Mutating a minibinder against a tRNA methyltransferase

The target is tRNA (guanine-N(1)-)-methyltransferase from a Spirochaetota bacterium.

Target sequence: MKIFKIITLFPEFFESPLQTGLMGKAVEKGLCRFEIINLRQWGEGQYRQCDDYPYGGGSGMVLMPGPLFKAIELHKGDSTVIYPSPSGELLTQELVKKLFLYDSYCFICGQYEGIDQRVIDRFVDYEISVGDYILSGGEYATLTIIDALCRYIPGFMSNPQSLLEESFENYLLEYPHYTRPREIDGMAVPDILISGNHEKIRQWRLEKSIEKTKAVRPDLYRLYKAKKDEVEQ

Starting binder sequence: QDKKEEKLAKSFFKRLLNLIEKSEKDPSDKYKDLILTYYAIFVAVFSDSKNPDIRKRVDLLKEAFKEFLKKQ

In silico complex, binder last:
């Protein structure tokens, strides 16, 4: 069973997403459990303050180390600690697979300009980016990382064989998919897909994946070529 | 980073071997999907490790998994 602990100023953010769809069913089946930790409870002073002005100036606020230290120390246990941040290591399927090998996770949801660096230095095992863009809060990235992890949990997905196909992808973008009807708006399903020739379909799909990866993600295409050359040597 | 990787590989290797061992003692399908998934991910993560201890654990696990498959 996977355990996801989430330290956040906005526990209500997680009310709907964790109760619906595959995630809601996974909780019901006992595949995973969520612990939502309200950071405000550890706030300082009468108003339970969790943020303050940064040393050295700046226009925004930063989450204070005091409340975060208390919340993390009390709740993390043996969890690996993840801080979603645009300054972190980019989330890839490789990183997701590595993170999947842990049983328990403690997420720190950043707000404002971020969290005090001493929290990162003391507690954070993985600082993770979900892309080269800024989000309004770490809660969005936390859900993204959790969803990517949950897809690997046995019994979470209806068809586990699709995960094995994804697990063997060699840095290639997905091939194009077609379903019914055979024709729409003058556009027909490629004849090869209707042919019944599974080997030709496999080769066509591989060619389409390579073409798209080369055109849209040349960075991934270089990794694909490098790995292919390594295997053939 | 290398110490985290080694600790993770060691811990997960032990868990996966224990699941295979439990599966050998209980012939139900209870452990099969779990073992298949965890084996595939462990191999995917660690097969190309530059750490010789981790590579040795991958090789040991591949042998244990071959035996597991023969008993299915």
């Amino acid at each position: 069973m996977k355990i996801f602990k989430i330290i956040t100023l906005f526990p209500e953010f997680f009310e709907s997403p964790l109760q619906t769809g595959l995630m809601g069913k996974a909780v019901e089946k006992g595949l995973c459990r969520f612990e939502i930790i309200n950071l405000r409870q550890w706030g300082e002073g009468q108003y339970r303050q969790c943020d303050d002005y940064p040393y050295g100036g700046g226009s925004g606020m930063v989450l204070m180390p005091g409340p975060l230290f208390k919340a993390i120390e009390l709740h993390k246990g043996d969890s690996t600690v993840i801080y979603p941040s645009p300054s972190g290591e980019l989330l890839t399927q490789e990183l997701v697979k590595k993170l999947f090998l842990y049983d328990s996770y403690c997420f720190i949801c950043g707000q404002y300009e971020g969290i005090d660096q001493r929290v990162i230095d003391r507690f954070v095992d993985y600082e993770i980016s979900v892309g080269d863009y800024i989000l309004s809060g770490g809660e969005y990235a936390t859900l993204t990382i959790i969803d990517a992890l949950c897809r690997y949990i046995p019994g979470f997905m209806s068809n586990p064989q699709s995960l094995l196909e994804e697990s063997f992808e060699n840095y290639l973008l997905e091939y194009p998919h077609y379903t019914r009807p055979r024709e729409i708006d003058g556009m027909a399903v490629p004849d090869i897909l209707i042919s019944g020739n599974h080997e030709k379909i496999r080769q066509w799909r591989l060619e389409k994946s390579i073409e798209k990866t080369k055109a849209v993600r040349p960075d991934l295409y270089r990794l694909y070529k490098a790995k292919k050359d390594e295997v053939e040597q | 980073q290398d110490k985290k990787e080694e600790k993770l590989a060691k811990s997960f290797f032990k868990r996966l071997l224990n699941l295979i061992e439990k599966s050998e003692k209980d012939p139900s399908d209870k452990y099969k999907d779990l073992i298949l998934t965890y084996y595939a991910i462990f191999v995917a993560v660690f097969s190309d490790s530059k750490n010789p201890d981790i590579r040795k654990r991958v090789d040991l696990l591949k042998e244990a998994f071959k035996e597991f498959l023969k008993k299915q």

All structures and outcomes here are predictions from a structural model and have not been verified by measurement.

1. Problem: The starting binder is the first baseline, and its Tyr38 rests against target Phe100. What does Y38F do? Solution: Predicted affinity decreases, and the model no longer places the binder reliably. Only a hydroxyl is removed, so that group seems to matter, although the contact with Phe100 does not explain why.

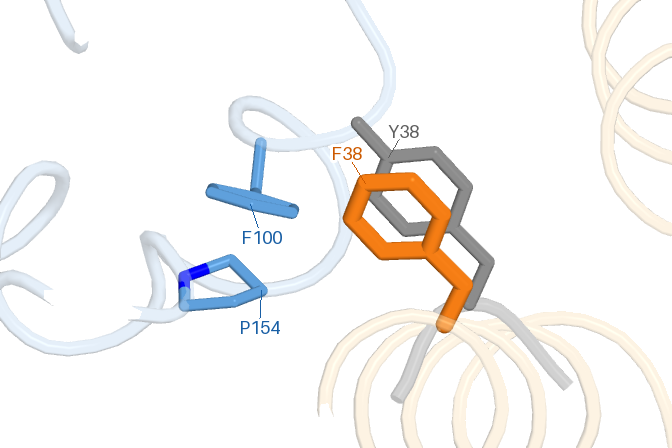
Y38F near target Phe100 and Pro154, with the old side chain gray, the new one orange and target residues blue. These views use one predicted model apiece and draw its polar contacts as dashes; some don't hold up in repeat predictions, and the text doesn't count them.

2. Problem: Binder Ala40 grazes target Leu164. How does the larger side chain of A40V fare? Solution: Predicted binding is essentially unchanged. Valine makes no lasting contact with the target, so its extra bulk apparently adds nothing. The baseline stays.

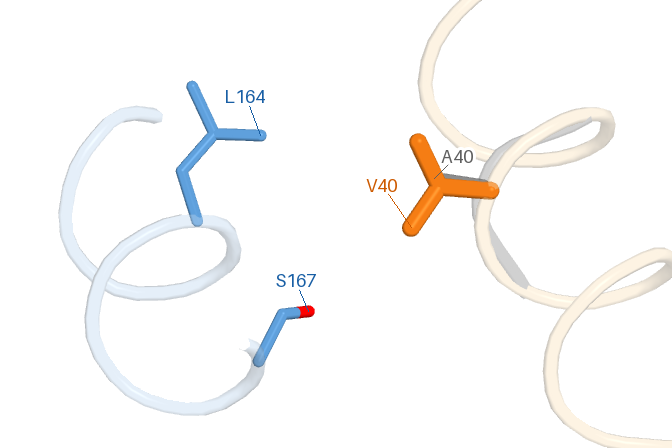
A40V with target Leu164 and Ser167.

3. Problem: Binder Tyr38 lies against target Phe100, and binder Phe46 against target Leu101. What follows from Y38T+F46M? Solution: The pair is predicted to destabilize the complex, and the binder's placement becomes uncertain. Losing both aromatic rings probably weakens hydrophobic packing, but their roles cannot be separated here.

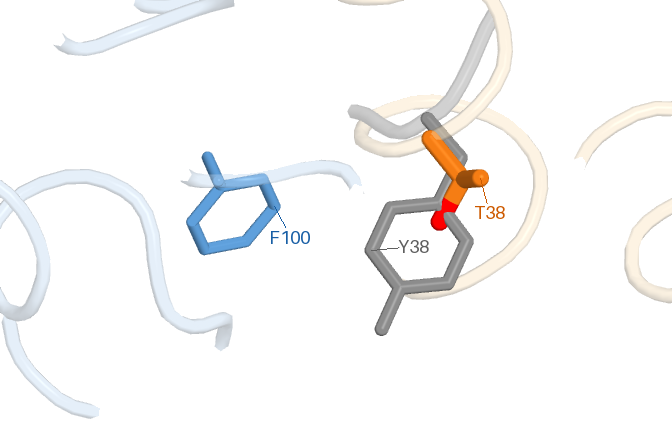
Y38T with target Phe100.

4. Problem: Binder Gln1 brushes target Lys98, while binder Lys4 forms a salt bridge with target Asp125 and a hydrogen bond to its backbone. What is the effect of Q1R+K4Q? Solution: Predicted affinity holds roughly steady, and neither mutation is kept. Arg1 forms a salt bridge with target Glu89, whereas Gln4 only skims target Tyr102, Asp125 and Tyr126. The new charge pair may offset the lost one.

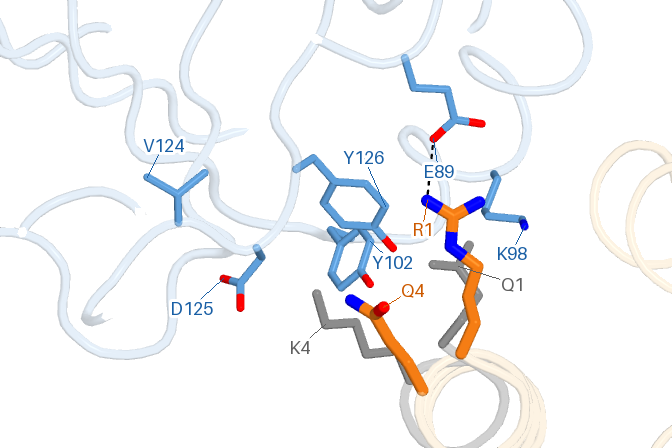
K4Q and Q1R with target Glu89, Lys98, Tyr102, Val124, Asp125 and Tyr126.

5. Problem: Binder Phe12 sits against target Leu101. What happens with F12L? Solution: Predicted binding is about the same, so the baseline stands. Leucine also covers Leu101, suggesting that a ring is unnecessary. Elsewhere, binder Thr37 reaches target Phe100 and binder Tyr38 hydrogen-bonds to target Lys2, while binder Arg15 loses its hydrogen bond to the Leu101 backbone.

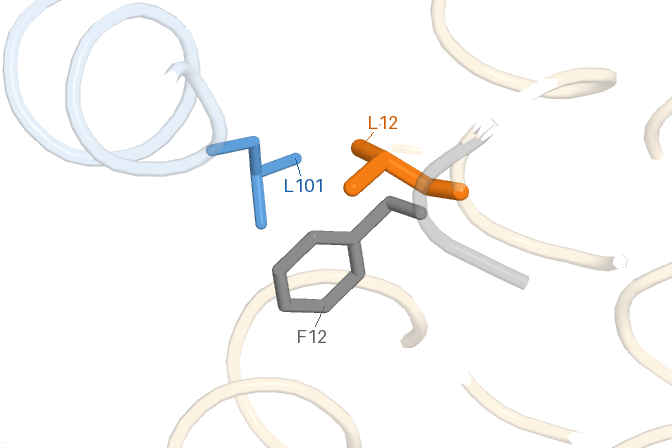
F12L with target Leu101.

6. Problem: Binder Leu8 contacts target Leu101 and Tyr102, and binder Phe46 also meets Leu101. How does L8N+F46G perform? Solution: It is expected to reduce affinity, and no dependable binding arrangement emerges. Both mutations strip hydrophobic cover from Leu101, and glycine can also weaken a helix. Either could be responsible.

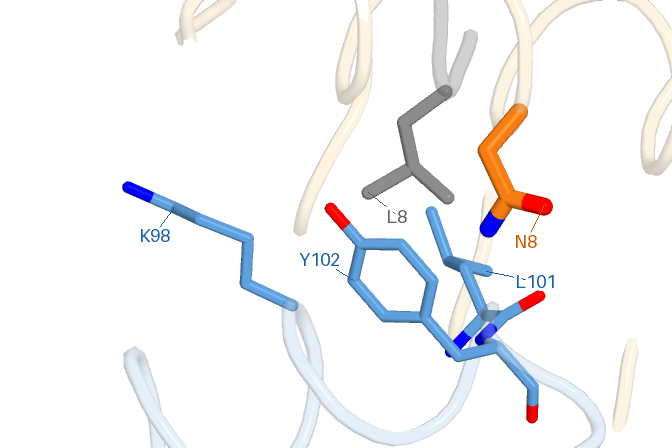
L8N with target Lys98, Leu101 and Tyr102.

7. Problem: Binder Ala44, in the second helix, only just reaches target Lys97. What does A44Q bring? Solution: It is predicted to stabilize the complex and becomes the baseline. Gln44 hydrogen-bonds to Lys97, and binder Glu5 gains a salt bridge with target Lys98. A longer, neutral side chain that accepts hydrogen bonds seems well matched to the lysine.

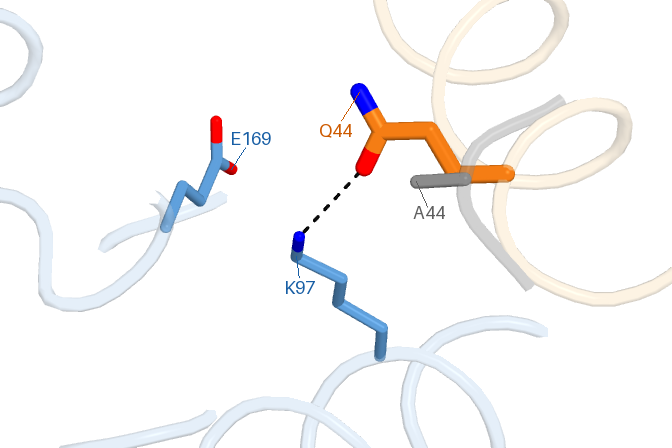
A44Q with target Lys97 and Glu169.

8. Problem: Binder Phe42 lightly touches target Leu101, and binder Gln44 hydrogen-bonds to target Lys97. What comes of F42Y+Q44R? Solution: Predicted binding is reduced. Tyr42 remains marginal at Leu101. Arg44 forms a salt bridge with target Glu169 but brings positive charge close to target Lys97 and Lys227. The binder also loses Glu5's salt bridge and Arg15's backbone hydrogen bond. Repulsion is a plausible cause, though the tyrosine may contribute.

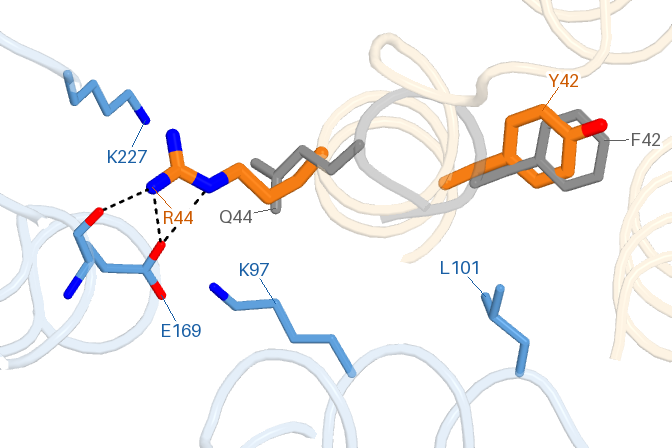
Q44R and F42Y with target Lys97, Leu101, Glu169 and Lys227.

9. Problem: Binder Ile41 nestles among target Lys97, Phe100, Leu101 and Tyr152, while binder Phe42 grazes Leu101. How does the complex respond to I41F+F42V? Solution: Predicted affinity decreases sharply, and the model cannot settle on a bound position. A rigid ring may be too large for the space around Ile41, although valine, a poor helix former, could also do harm at position 42.

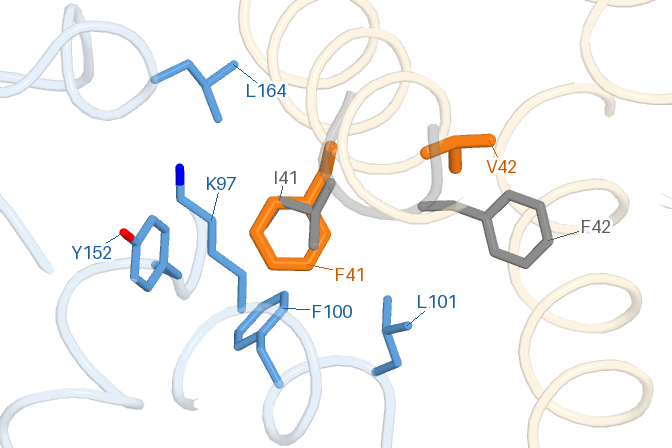
I41F and F42V with target Lys97, Phe100, Leu101, Tyr152 and Leu164.

10. Problem: In the baseline, binder Lys4 hydrogen-bonds to the backbone of target Asp125 and leans on target Tyr126. Binder Glu5 lies against target Lys98 in a salt bridge. What does K4M+E5D do? Solution: Predicted affinity increases greatly, making this the baseline. Met4 rests on Asp125 and Tyr126, and Asp5 keeps the salt bridge. Binder Thr37 and Ile41 now reach target Leu163, and binder Phe42 settles against target Leu101. Methionine may suit the aromatic surface, and the whole binder may sit more snugly, but neither mutation is tested alone.

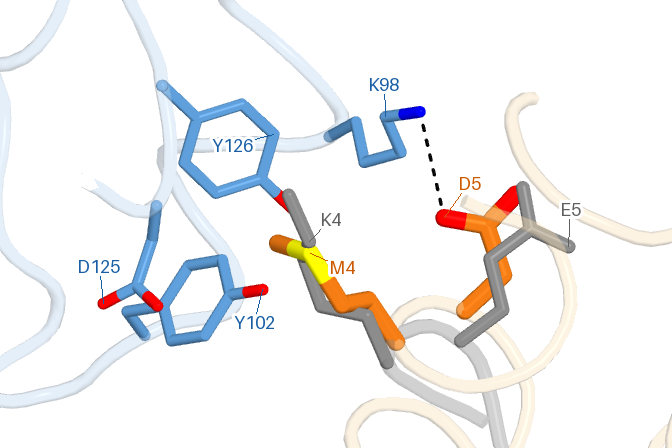
K4M and E5D with target Lys98, Tyr102, Asp125 and Tyr126.

11. Problem: Binder Asp33, Leu34 and Phe65 contact target Pro160, Pro154 and Leu164, respectively. Binder Ile41 meets target Lys97, Phe100, Leu101, Tyr152 and Leu163. What results from D33W+L34D+I41L+F65I? Solution: Predicted binding barely changes, and the baseline is retained. Trp33 and Ile65 have no persistent target partners, Asp34 still touches Pro154, and Leu41 loses Leu101 and Leu163. Binder Tyr38 gains Pro154, while binder Phe42 leaves Leu101 and binder Gln44 loses a hydrogen bond to the Leu163 backbone. The contacts do not explain why these losses are tolerated.

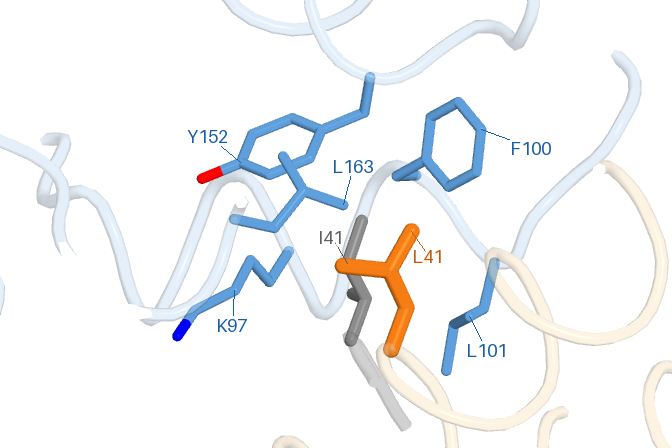
I41L with target Lys97, Phe100, Leu101, Tyr152 and Leu163.

12. Problem: Binder Gln1 skims target Lys98 and Tyr126, and binder Met4 rests on target Asp125 and Tyr126. Binder Lys7 has no regular partner, and binder Phe42 contacts target Leu101. How does Q1S+M4Q+K7R+F42Y compare? Solution: The combination is expected to reduce affinity. Ser1 and Arg7 make no stable target contacts. Gln4 keeps Tyr126 and hydrogen-bonds to the Asp125 backbone, while Tyr42 only brushes Leu101. Making positions 4 and 42 more polar may cost useful packing, though no single cause is isolated.

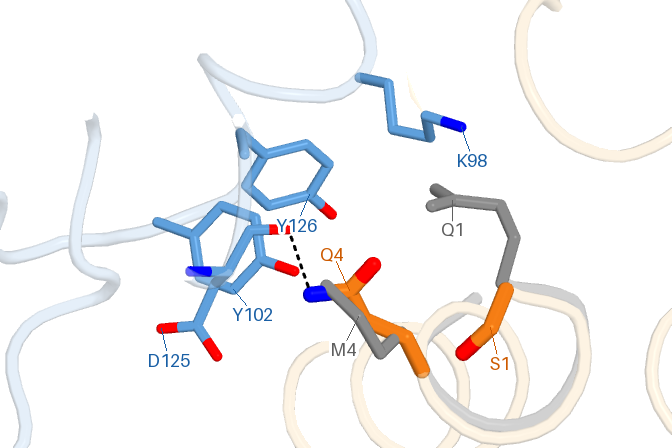
M4Q and Q1S with target Lys98, Tyr102, Asp125 and Tyr126.

13. Problem: Binder Arg15 lies against target Asp103 in a salt bridge and hydrogen-bonds to the backbone of target Leu101. Binder Leu34 touches target Pro154, binder Gln1 grazes target Lys98 and Tyr126, and binder Leu17 has no consistent target contact. What is the effect of Q1S+R15K+L17I+L34D? Solution: Predicted binding is improved, and all these mutations enter the baseline. Lys15 keeps only the salt bridge, Asp34 stays on Pro154, and Ser1 and Ile17 do not engage the target steadily. Binder Tyr38 gains Pro154 and binder Gln44 gains target Glu166, while binder Phe42 loses Leu101. A small shift in fit may help, but no one mutation clearly accounts for it.

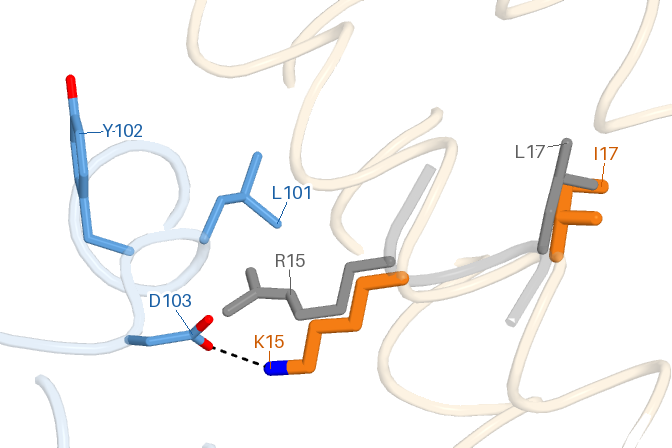
R15K and L17I with target Leu101, Tyr102 and Asp103.

14. Problem: Binder Phe12 still sits against target Leu101. What does the added hydroxyl of F12Y do? Solution: It is predicted to destabilize the complex severely. Tyr12 keeps Leu101, and binder Gln44 loses target Glu166, which hardly explains so large an effect. Since leucine is tolerated here in design 5, the trouble may be the hydroxyl's extra length or the cost of burying it.

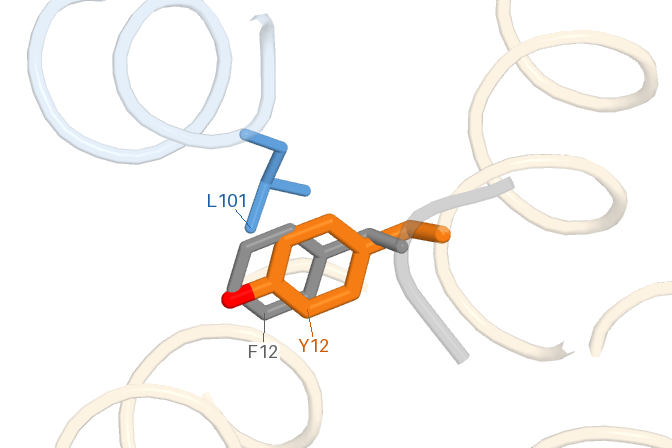
F12Y with target Leu101.

15. Problem: Binder Ser11 has no regular target partner, and its neighbor Phe12 contacts target Leu101. How does S11D+F12A fare? Solution: The pair is expected to enhance affinity and becomes the baseline. Asp11 has no regular partner either, and Ala12 scarcely reaches Leu101. Binder Lys15 now lies against target Asp103, while binder Tyr38 leaves target Pro154. Less bulk at position 12 may let the first helix settle, consistent with the leucine and tyrosine results, but Asp11 could share the credit.

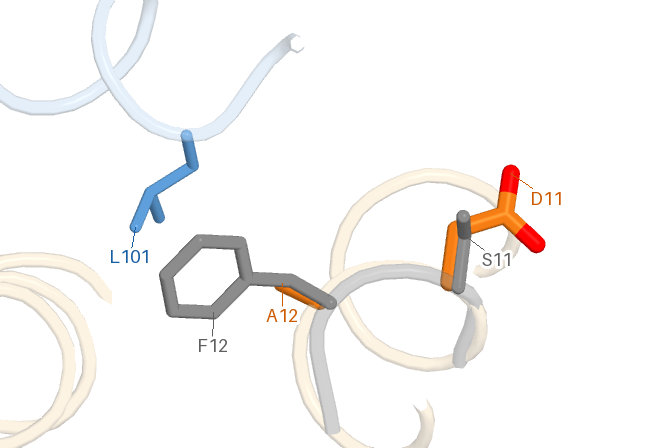
F12A and S11D with target Leu101.

16. Problem: Binder Asp34 touches target Pro154, and binder Asp48 forms a salt bridge with target Lys227. Binder Leu16 and Asp53 have no lasting target contacts. What follows from L16I+D34E+D48K+D53K? Solution: Predicted affinity is largely unchanged, so the baseline stays. Glu34 only grazes Pro154, and Ile16, Lys48 and Lys53 find no steady target partners. Binder Asp33 and Tyr39 lose target Pro160 and Leu164, respectively. The Lys227 salt bridge appears dispensable, unless other changes compensate.

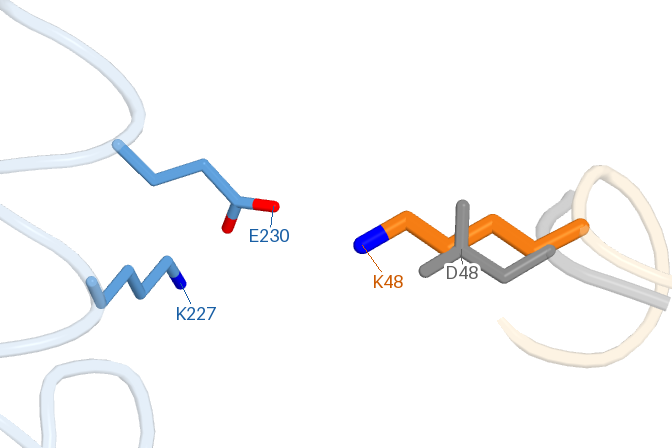
D48K with target Lys227 and Glu230.

Design 15 is the best overall, with predicted binding far better than the start and a confidently modelled interface. It carries Q1S+K4M+E5D+S11D+F12A+R15K+L17I+L34D+A44Q.

Final binder sequence: SDKMDEKLAKDAFKKLINLIEKSEKDPSDKYKDDILTYYAIFVQVFSDSKNPDIRKRVDLLKEAFKEFLKKQ

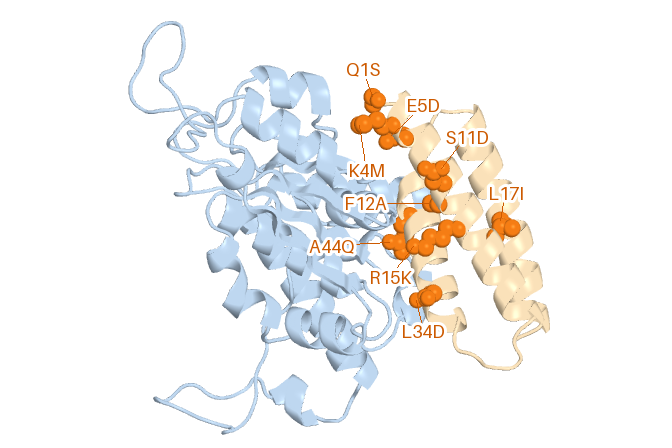
The final complex, with the target pale blue, the binder pale orange and side chains that differ from the start as orange spheres.

The predictions favor a binder that covers the hydrophobic patch around target Phe100 and Leu101. Binder Ile41 is central, with Leu8, Thr37, Tyr38, Phe42, Val45 and Phe46 around it. Position 41 appears to suit a branched aliphatic side chain, and positions 8, 42 and 46 hydrophobic ones. Position 38 favors tyrosine, which hydrogen-bonds to target Lys2 in the final model. Position 12 can be small.

Around this patch, the predictions favor methionine at binder position 4 against target Tyr126, an acid at 5 facing target Lys98, a positive side chain at 15 facing target Asp103, and neutral glutamine at 44 for target Lys97.

They disfavor tyrosine at binder position 12 and removal of the Tyr38 hydroxyl. On evidence from combined mutations only, they also discourage a ring at 41, tyrosine at 42, positive charge at 44, and loss of hydrophobic bulk at 8 and 46.